# A helical minibinder against a Clostridium DUF1540 domain-containing protein

Target sequence: MSDLMCSAVNCVYNISGLCSARSIHIGIKGISSKNEDTLCENFLHRNLKNTFTSIINTNIIGEVKQVVDRDNINMSPQIICDAKECIYNSSNMCSAKHVQIYGLKCEDGKCTKCEVFARR

Starting binder, 66 residues: LRELVKERTARRHNIFIKKLKKDKSDSKKIIKKLIRKAEKRFKEMMDYFDEIEKEEILLLYLKHIN

Predicted starting complex, target first:
């Protein structure tokens, strides 16, 4: 399990920097996987409709663990990733121990970016 | 409320940085770069929390109570 910090505070899954999704999918902008531009496909802008929609992918167990153990990062999603050129991609799963997602002030997922991406 | 969101974010940021500094799986150069990015994003988040209105900060705080 990776530790993940995300600056997309407008995302329904973002709780003070941590991600409450059970799973996220990091996709590729554009046509080619050679492009280094990534995005979080699970980004949902915070509003009532999206809060309701987010329930099916909410890591309830992780939220509880994070409340009871404030001195560790216990709430983190499974990270599926299409960026096969990334050194951390292992069979479409992220093997990085520490992940950072940029997305401050984003209105949609295309604005987000994985900041640990490293080309082979 | 603003201070509560900022304190929680800072606590989590500090834990994240501490674990990055202990990471032996990547080179020291890579870890240093990741720390720099994390500190930049943390500052940007703090500035954002200071800019938004009280109604918006309340929404950010309440999510964790669910």
């Amino acid at each position: 399990m990776s530790d993940l910090m995300c600056s997309a505070v407008n995302c329904v899954y973002n709780i003070s920097g941590l991600c409450s999704a059970r799973s996220i999918h990091i996709g590729i902008k554009g046509i080619s996987s050679k492009n280094e531009d990534t995005l979080c496909e699970n980004f949902l802008h915070r509003n009532l409709k999206n809060t309701f929609t987010s329930i099916i992918n909410t890591n309830i167990i992780g939220e509880v663990k994070q409340v009871v153990d404030r001195d560790n990062i216990n709430m983190s999603p499974q990270i599926i990733c299409d960026a096969k050129e990334c050194i951390y991609n292992s069979s479409n799963m992220c093997s990085a121990k520490h992940v950072q997602i940029y997305g401050l002030k984003c209105e949609d997922g295309k604005c987000t970016k994985c900041e640990v991406f490293a080309r082979r | 409320l603003r201070e509560l969101v900022k304190e929680r974010t800072a606590r989590r940021h500090n834990i994240f940085i501490k674990k990055l500094k202990k990471d032996k799986s990547d080179s020291k150069k890579i870890i240093k770069k990741l720390i720099r990015k994390a500190e930049k994003r943390f500052k940007e988040m703090m500035d954002y929390f200071d800019e938004i209105e009280k109604e918006e900060i309340l929404l950010l705080y309440l999510k964790h109570i669910n």

The site combined target strands (D3 to C6 and H98 to Q100) with the surrounding loops. Binder helix 1 lay against target M5, S16 and R70 to I73, and the following loop reached target Y88. Helix 2 ran past target Q100, Y102 and V9, while helix 3 approached target R46.

All structures and outcomes here were computed, and none was confirmed by experiment. Each variant was compared with the parent, meaning the best design up to that point. Substitutions always refer to the binder.

## The target strands and their neighbors

F16A/M45F was predicted to impair binding severely. In the parent, F16 of helix 1 nestled among target D3, L4, M5, I73, H98 and Q100, while M45 of helix 2 touched target S7 and V9. Alanine cannot fill a phenylalanine's space, but the variant could not be placed reliably on the target, and neither substitution could be blamed alone.

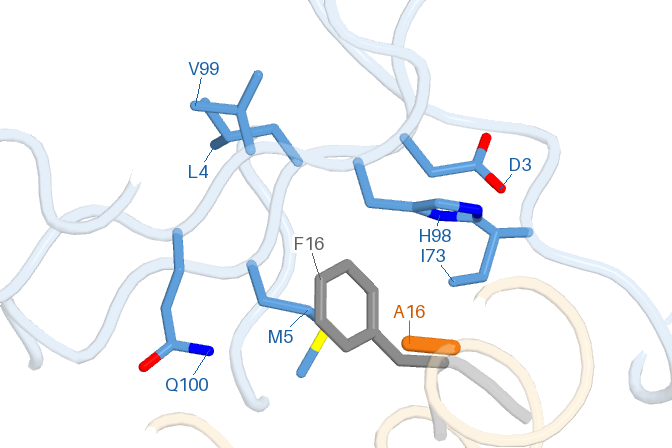
F16A near target M5, I73 and H98, with the old side chain gray, the new one orange and target residues blue. The close-ups each come from a single predicted structure, whose polar contacts are dashed; the text follows the consensus of the predictions, so the two can differ.

R8K/K37Q left the modelled interaction essentially unchanged. K8 in helix 1 only grazed target S16, where arginine had packed. Q37 in helix 2 kept the hydrogen bond to the target E115 backbone and added one to target Q100, suggesting that a neutral donor could serve here.

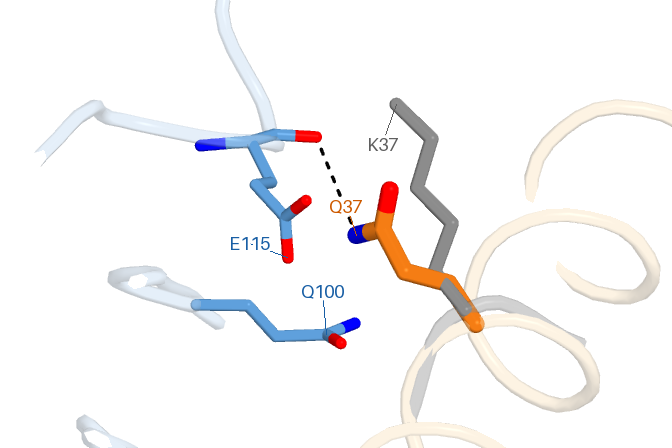
K37Q with target Q100 and E115.

D26E/R41H was predicted to stabilize the complex and became the parent. The longer loop residue E26 still hydrogen bonded to target Y88. In helix 2, H41 kept the packing on target Y102 and replaced arginine's salt bridge to target E115 with packing and a hydrogen bond. Binder K37 took over that salt bridge, and binder E44 bonded to target Y102. This rearrangement may have helped, although neither substitution was tested alone.

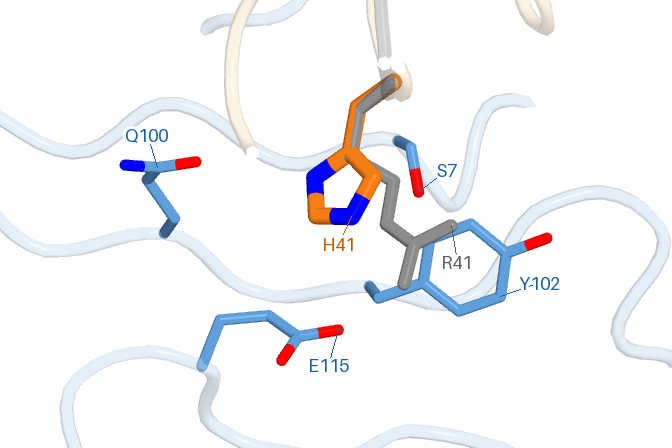
R41H with target Y102 and E115.

With F16I/K63E, the modelled interaction got weaker. I16 retained target M5 and I73 but lost D3, H98 and Q100, probably because it lacked the reach of an aromatic ring. In helix 3, E63 gave up lysine's packing on target I15.

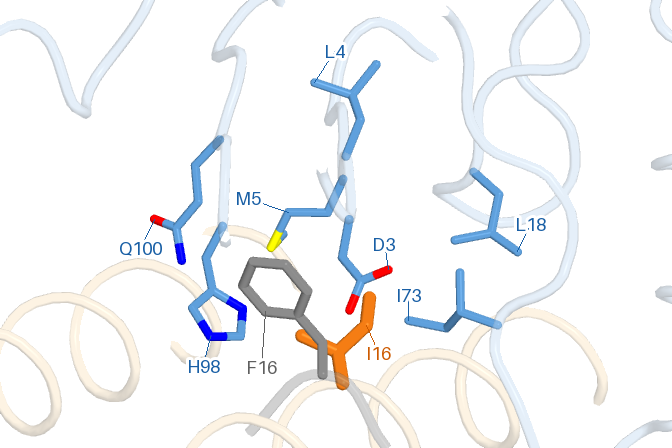
F16I among target M5, I73, H98 and Q100.

## Helices 2 and 3 and the target loops

L34V/L60I was inferior by the score. Position 34 in helix 2 kept its backbone hydrogen bond to target Q100, and position 60 in helix 3 still packed on target R46, so the contacts offered no explanation. Both new residues branch at the beta carbon, which tends to suit helices less well than leucine does.

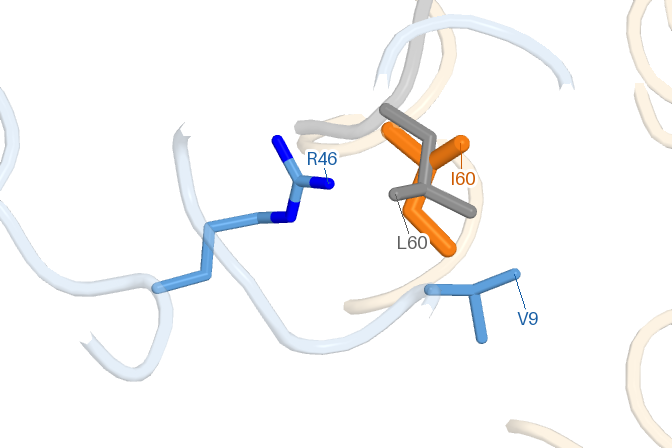
L60I with target V9 and R46.

H13V/L59E made no appreciable difference to predicted binding. V13 in helix 1 packed on target M5, and E59 in helix 3 formed a salt bridge with target R46, where the old residues had hardly made contact. Binder K63 lost its packing on target I15, however, and the parent was retained.

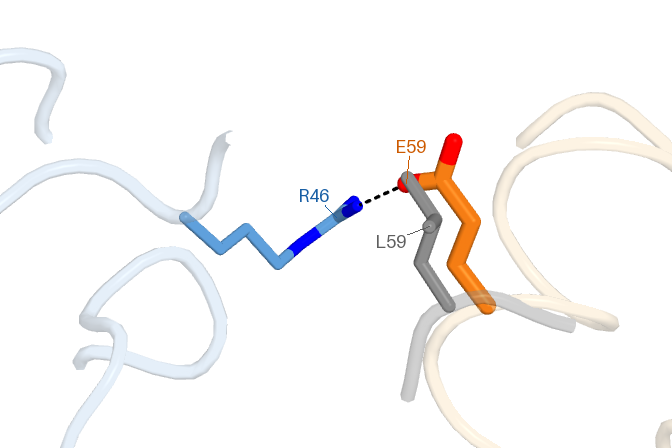
L59E beside target R46.

E26D/A38V was predicted to destabilize the complex. The restored D26 engaged target Y88 just as E26 had. V38 in helix 2 kept the backbone hydrogen bond to target Q100 and added packing against it. The shorter acid may have been less favorable, or valine too bulky for so close an approach.

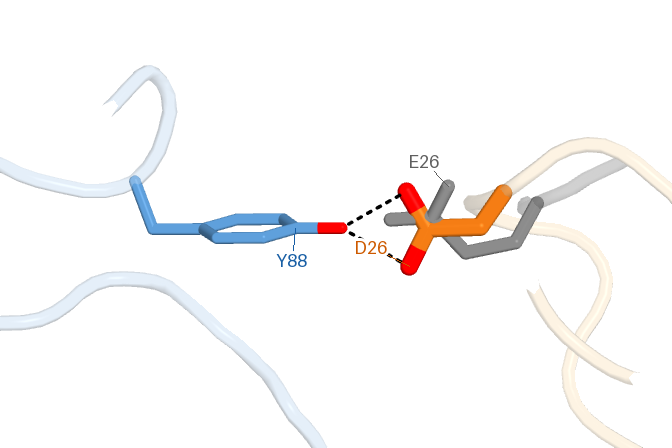
E26D beside target Y88.

L60Y/K63H scored level with the parent. Y60 kept target R46, reached target V9, and hydrogen bonded to target N14 and the S16 backbone. H63 exchanged target I15 for R46 and T51. Helix 3 thus accommodated more contacts without a net benefit.

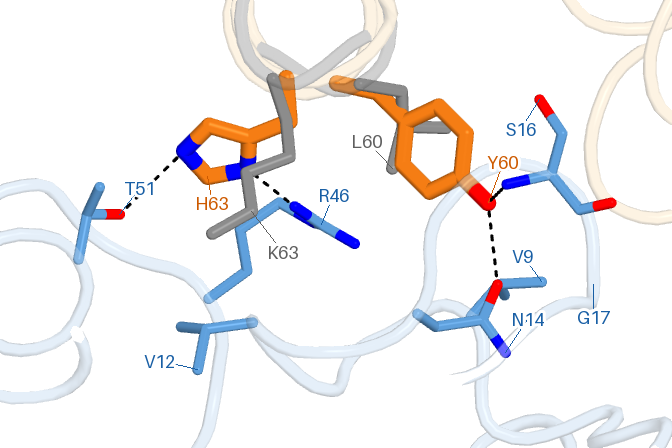
L60Y/K63H with target V9, N14, S16, R46 and T51.

For L59Y/H64V, also in helix 3, the modelled interaction was neither stronger nor weaker. Y59 went beyond leucine's glancing contact, packing on target R46 and N47 and bonding to the target backbone at N47 and L48. V64 brushed target I15, whereas histidine had lacked a steady partner. Such peripheral hydrogen bonds may gain little over those made with water.

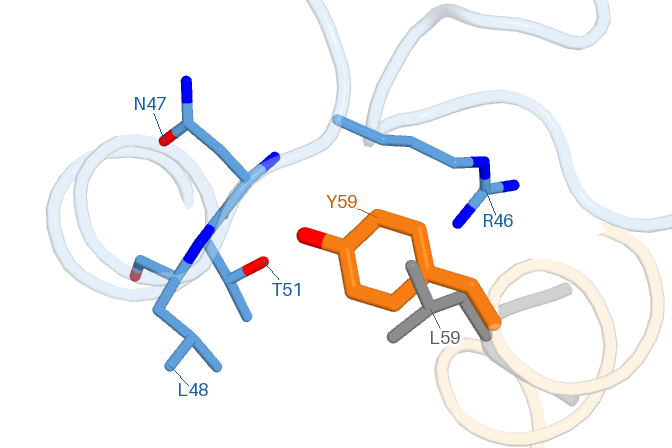
L59Y with target R46, N47 and L48.

## Around target D3, H98 and E115

K19R/E44N was predicted to impair binding. R19 in helix 1 preserved lysine's salt bridge to target D3 and hydrogen bond to target N72. The shorter N44 in helix 2 lost the bond to target Y102 and most of its contact with target L104. That loss was the more visible cause, though a cost from arginine could not be excluded.

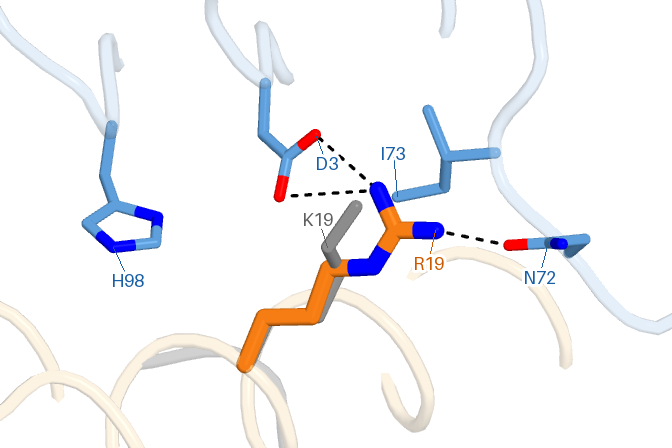
K19R with target D3 and N72.

D23A/H41A left the predicted stability of the complex about the same. The loop residue A23 lost aspartate's hydrogen bond to target H98, and A41 lost target E115 while still touching Y102. Neither of these polar contacts appeared essential.

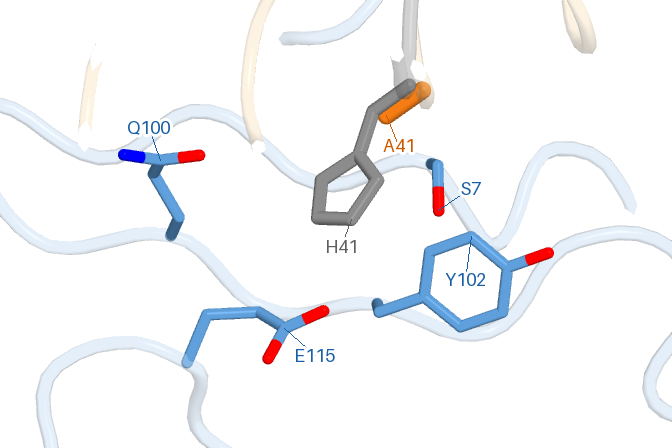
H41A with target Y102 and E115.

F16Y/Y48F was comparable to the parent by the score. Y16 kept the ring's packing and added a hydrogen bond to the target V99 backbone. F48 in helix 2 lost the bond to target N10 but still lay against target V9, L104 and K105. The rings probably mattered more than the hydroxyls, although opposing effects could have cancelled.

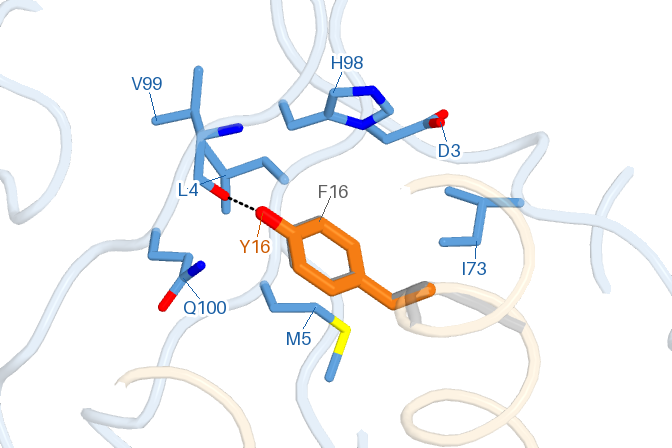
F16Y among target M5, I73, H98 and V99.

K19W/N66Y weakened the modelled interaction. Uncharged W19 lost both the salt bridge to target D3 and the bond to target N72, a plausible cost. At the binder's C terminus, Y66 packed on target I15, E63 and V67, far more than asparagine had, yet the pair still fell short.

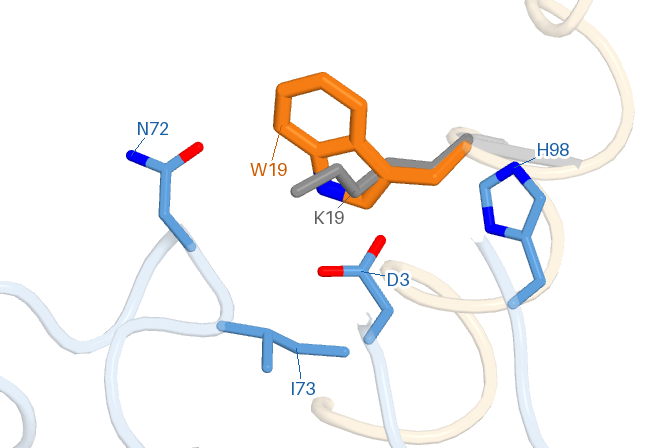
K19W near target D3, N72 and H98.

I15V/K37I had little effect on predicted binding. Binder V15 in helix 1 covered target D71, N72 and I73 as isoleucine had. I37 traded lysine's polar bonds with target E115 for packing on target Q100 and E115, again suggesting that a charge was optional there.

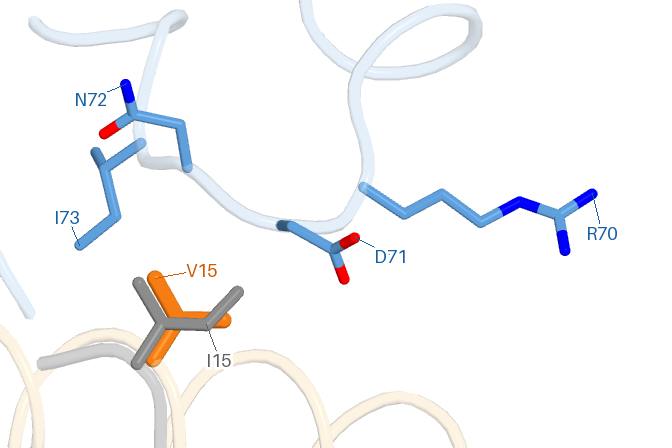
I15V against target D71, N72 and I73.

## The faces of helices 1 and 2

H13Q/L34I was predicted to destabilize the complex. Q13 skimmed target M5 as histidine had, and I34 kept the backbone bond to target Q100. The contacts did not explain the decline, but a beta-branched residue at position 34 had again accompanied a loss.

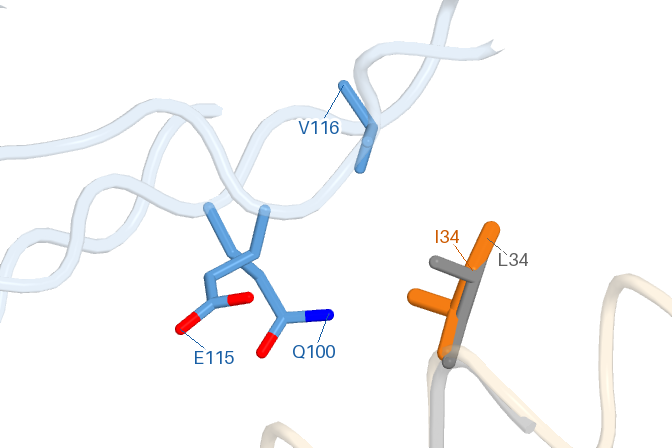
L34I with target Q100, E115 and V116.

R8Y/M45N proved inferior by the score. Y8, like the parent's arginine, scarcely met target S16. N45 kept target S7 but lost V9, consistent with a short polar side chain being a poor substitute for methionine beside a hydrophobic residue.

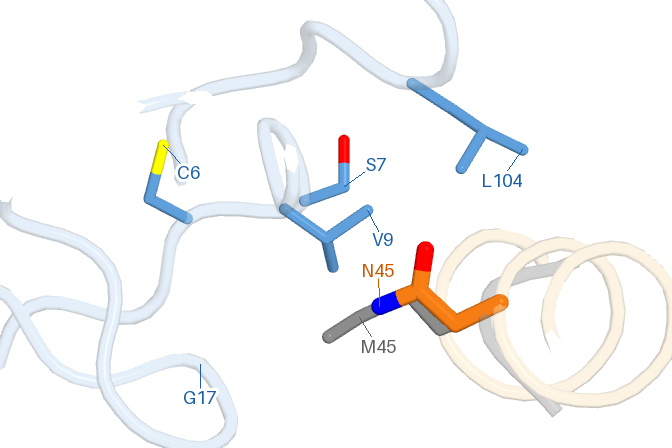
M45N with target S7 and V9.

The modelled interaction was also weaker with R8Y/A38S. Y8 again added no contact, and S38 retained alanine's backbone bond to target Q100. Binder K63 came near the like charge of target R46. The shared tyrosine could have accounted for both R8Y results, but serine's lower helix propensity was another candidate here.

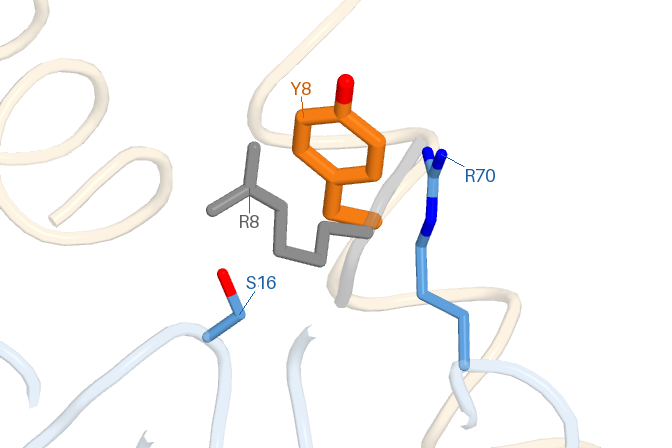
R8Y near target S16 and R70.

I15T/H41F was predicted to impair binding. The more polar T15 lost its packing on target D71. F41 spread onto target S7, Q100 and I101 but gave up the hydrogen bond to target E115. Because the A41 variant had tolerated losing that bond, the threonine or crowding by the larger ring seemed likelier causes.

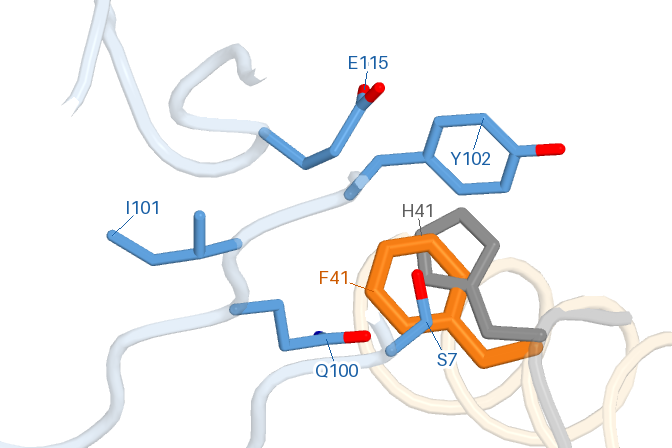
H41F with target S7, Q100, Y102 and E115.

L34H/L58K was predicted to improve binding and was carried forward. H34 kept the backbone bond to target Q100 and packed on target V116, while position 58 in helix 3 had no stable target contact before or after. Binder E44 gained packing on target Y102, and binder D23 and H41 lost their hydrogen bonds to target H98 and E115. H34 was the more direct candidate, but V116 contact had also appeared in unimproved variants, and an indirect effect of K58 remained possible.

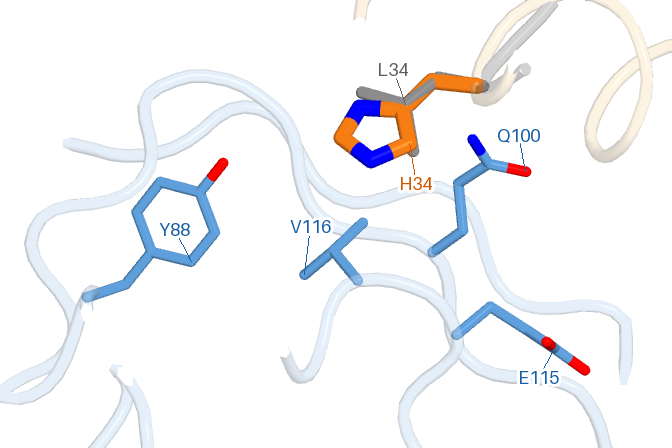
L34H with target Q100 and V116.

## The binding surface as a whole

The best design carried D26E/L34H/R41H/L58K. It was superior to the start by the score, and its interface was predicted with confidence.

Final binder: LRELVKERTARRHNIFIKKLKKDKSESKKIIKKHIRKAEKHFKEMMDYFDEIEKEEIKLLYLKHIN

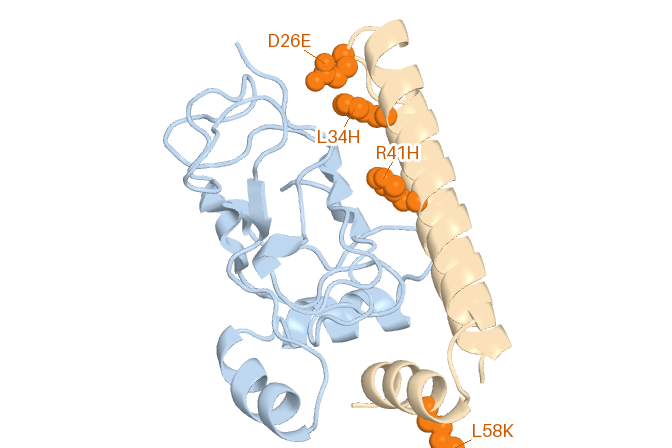
The final complex, with the target pale blue, the binder pale orange and side chains that differ from the start shown as orange spheres.

Because substitutions came in pairs, preferences at single positions remained inferences. The predictions favored an aromatic ring at binder position 16, against target M5, I73 and H98, flanked by isoleucine or valine at 15 and by lysine at 19 for target D3. Along helix 2, they favored histidine at 34 and alanine at 38 beside target Q100, histidine or alanine at 41, and glutamate at 44 for target Y102. Methionine at 45 and an aromatic ring at 48 suited the target surface around S7 and V9, while glutamate at 26 suited target Y88.

The features to avoid, by the same predictions, were small or aliphatic residues at binder position 16, beta-branching at 34, larger residues at 38, tyrosine at 8, and the loss of K19 or E44. Extra contacts between helix 3 and the target R46 region brought no predicted gain.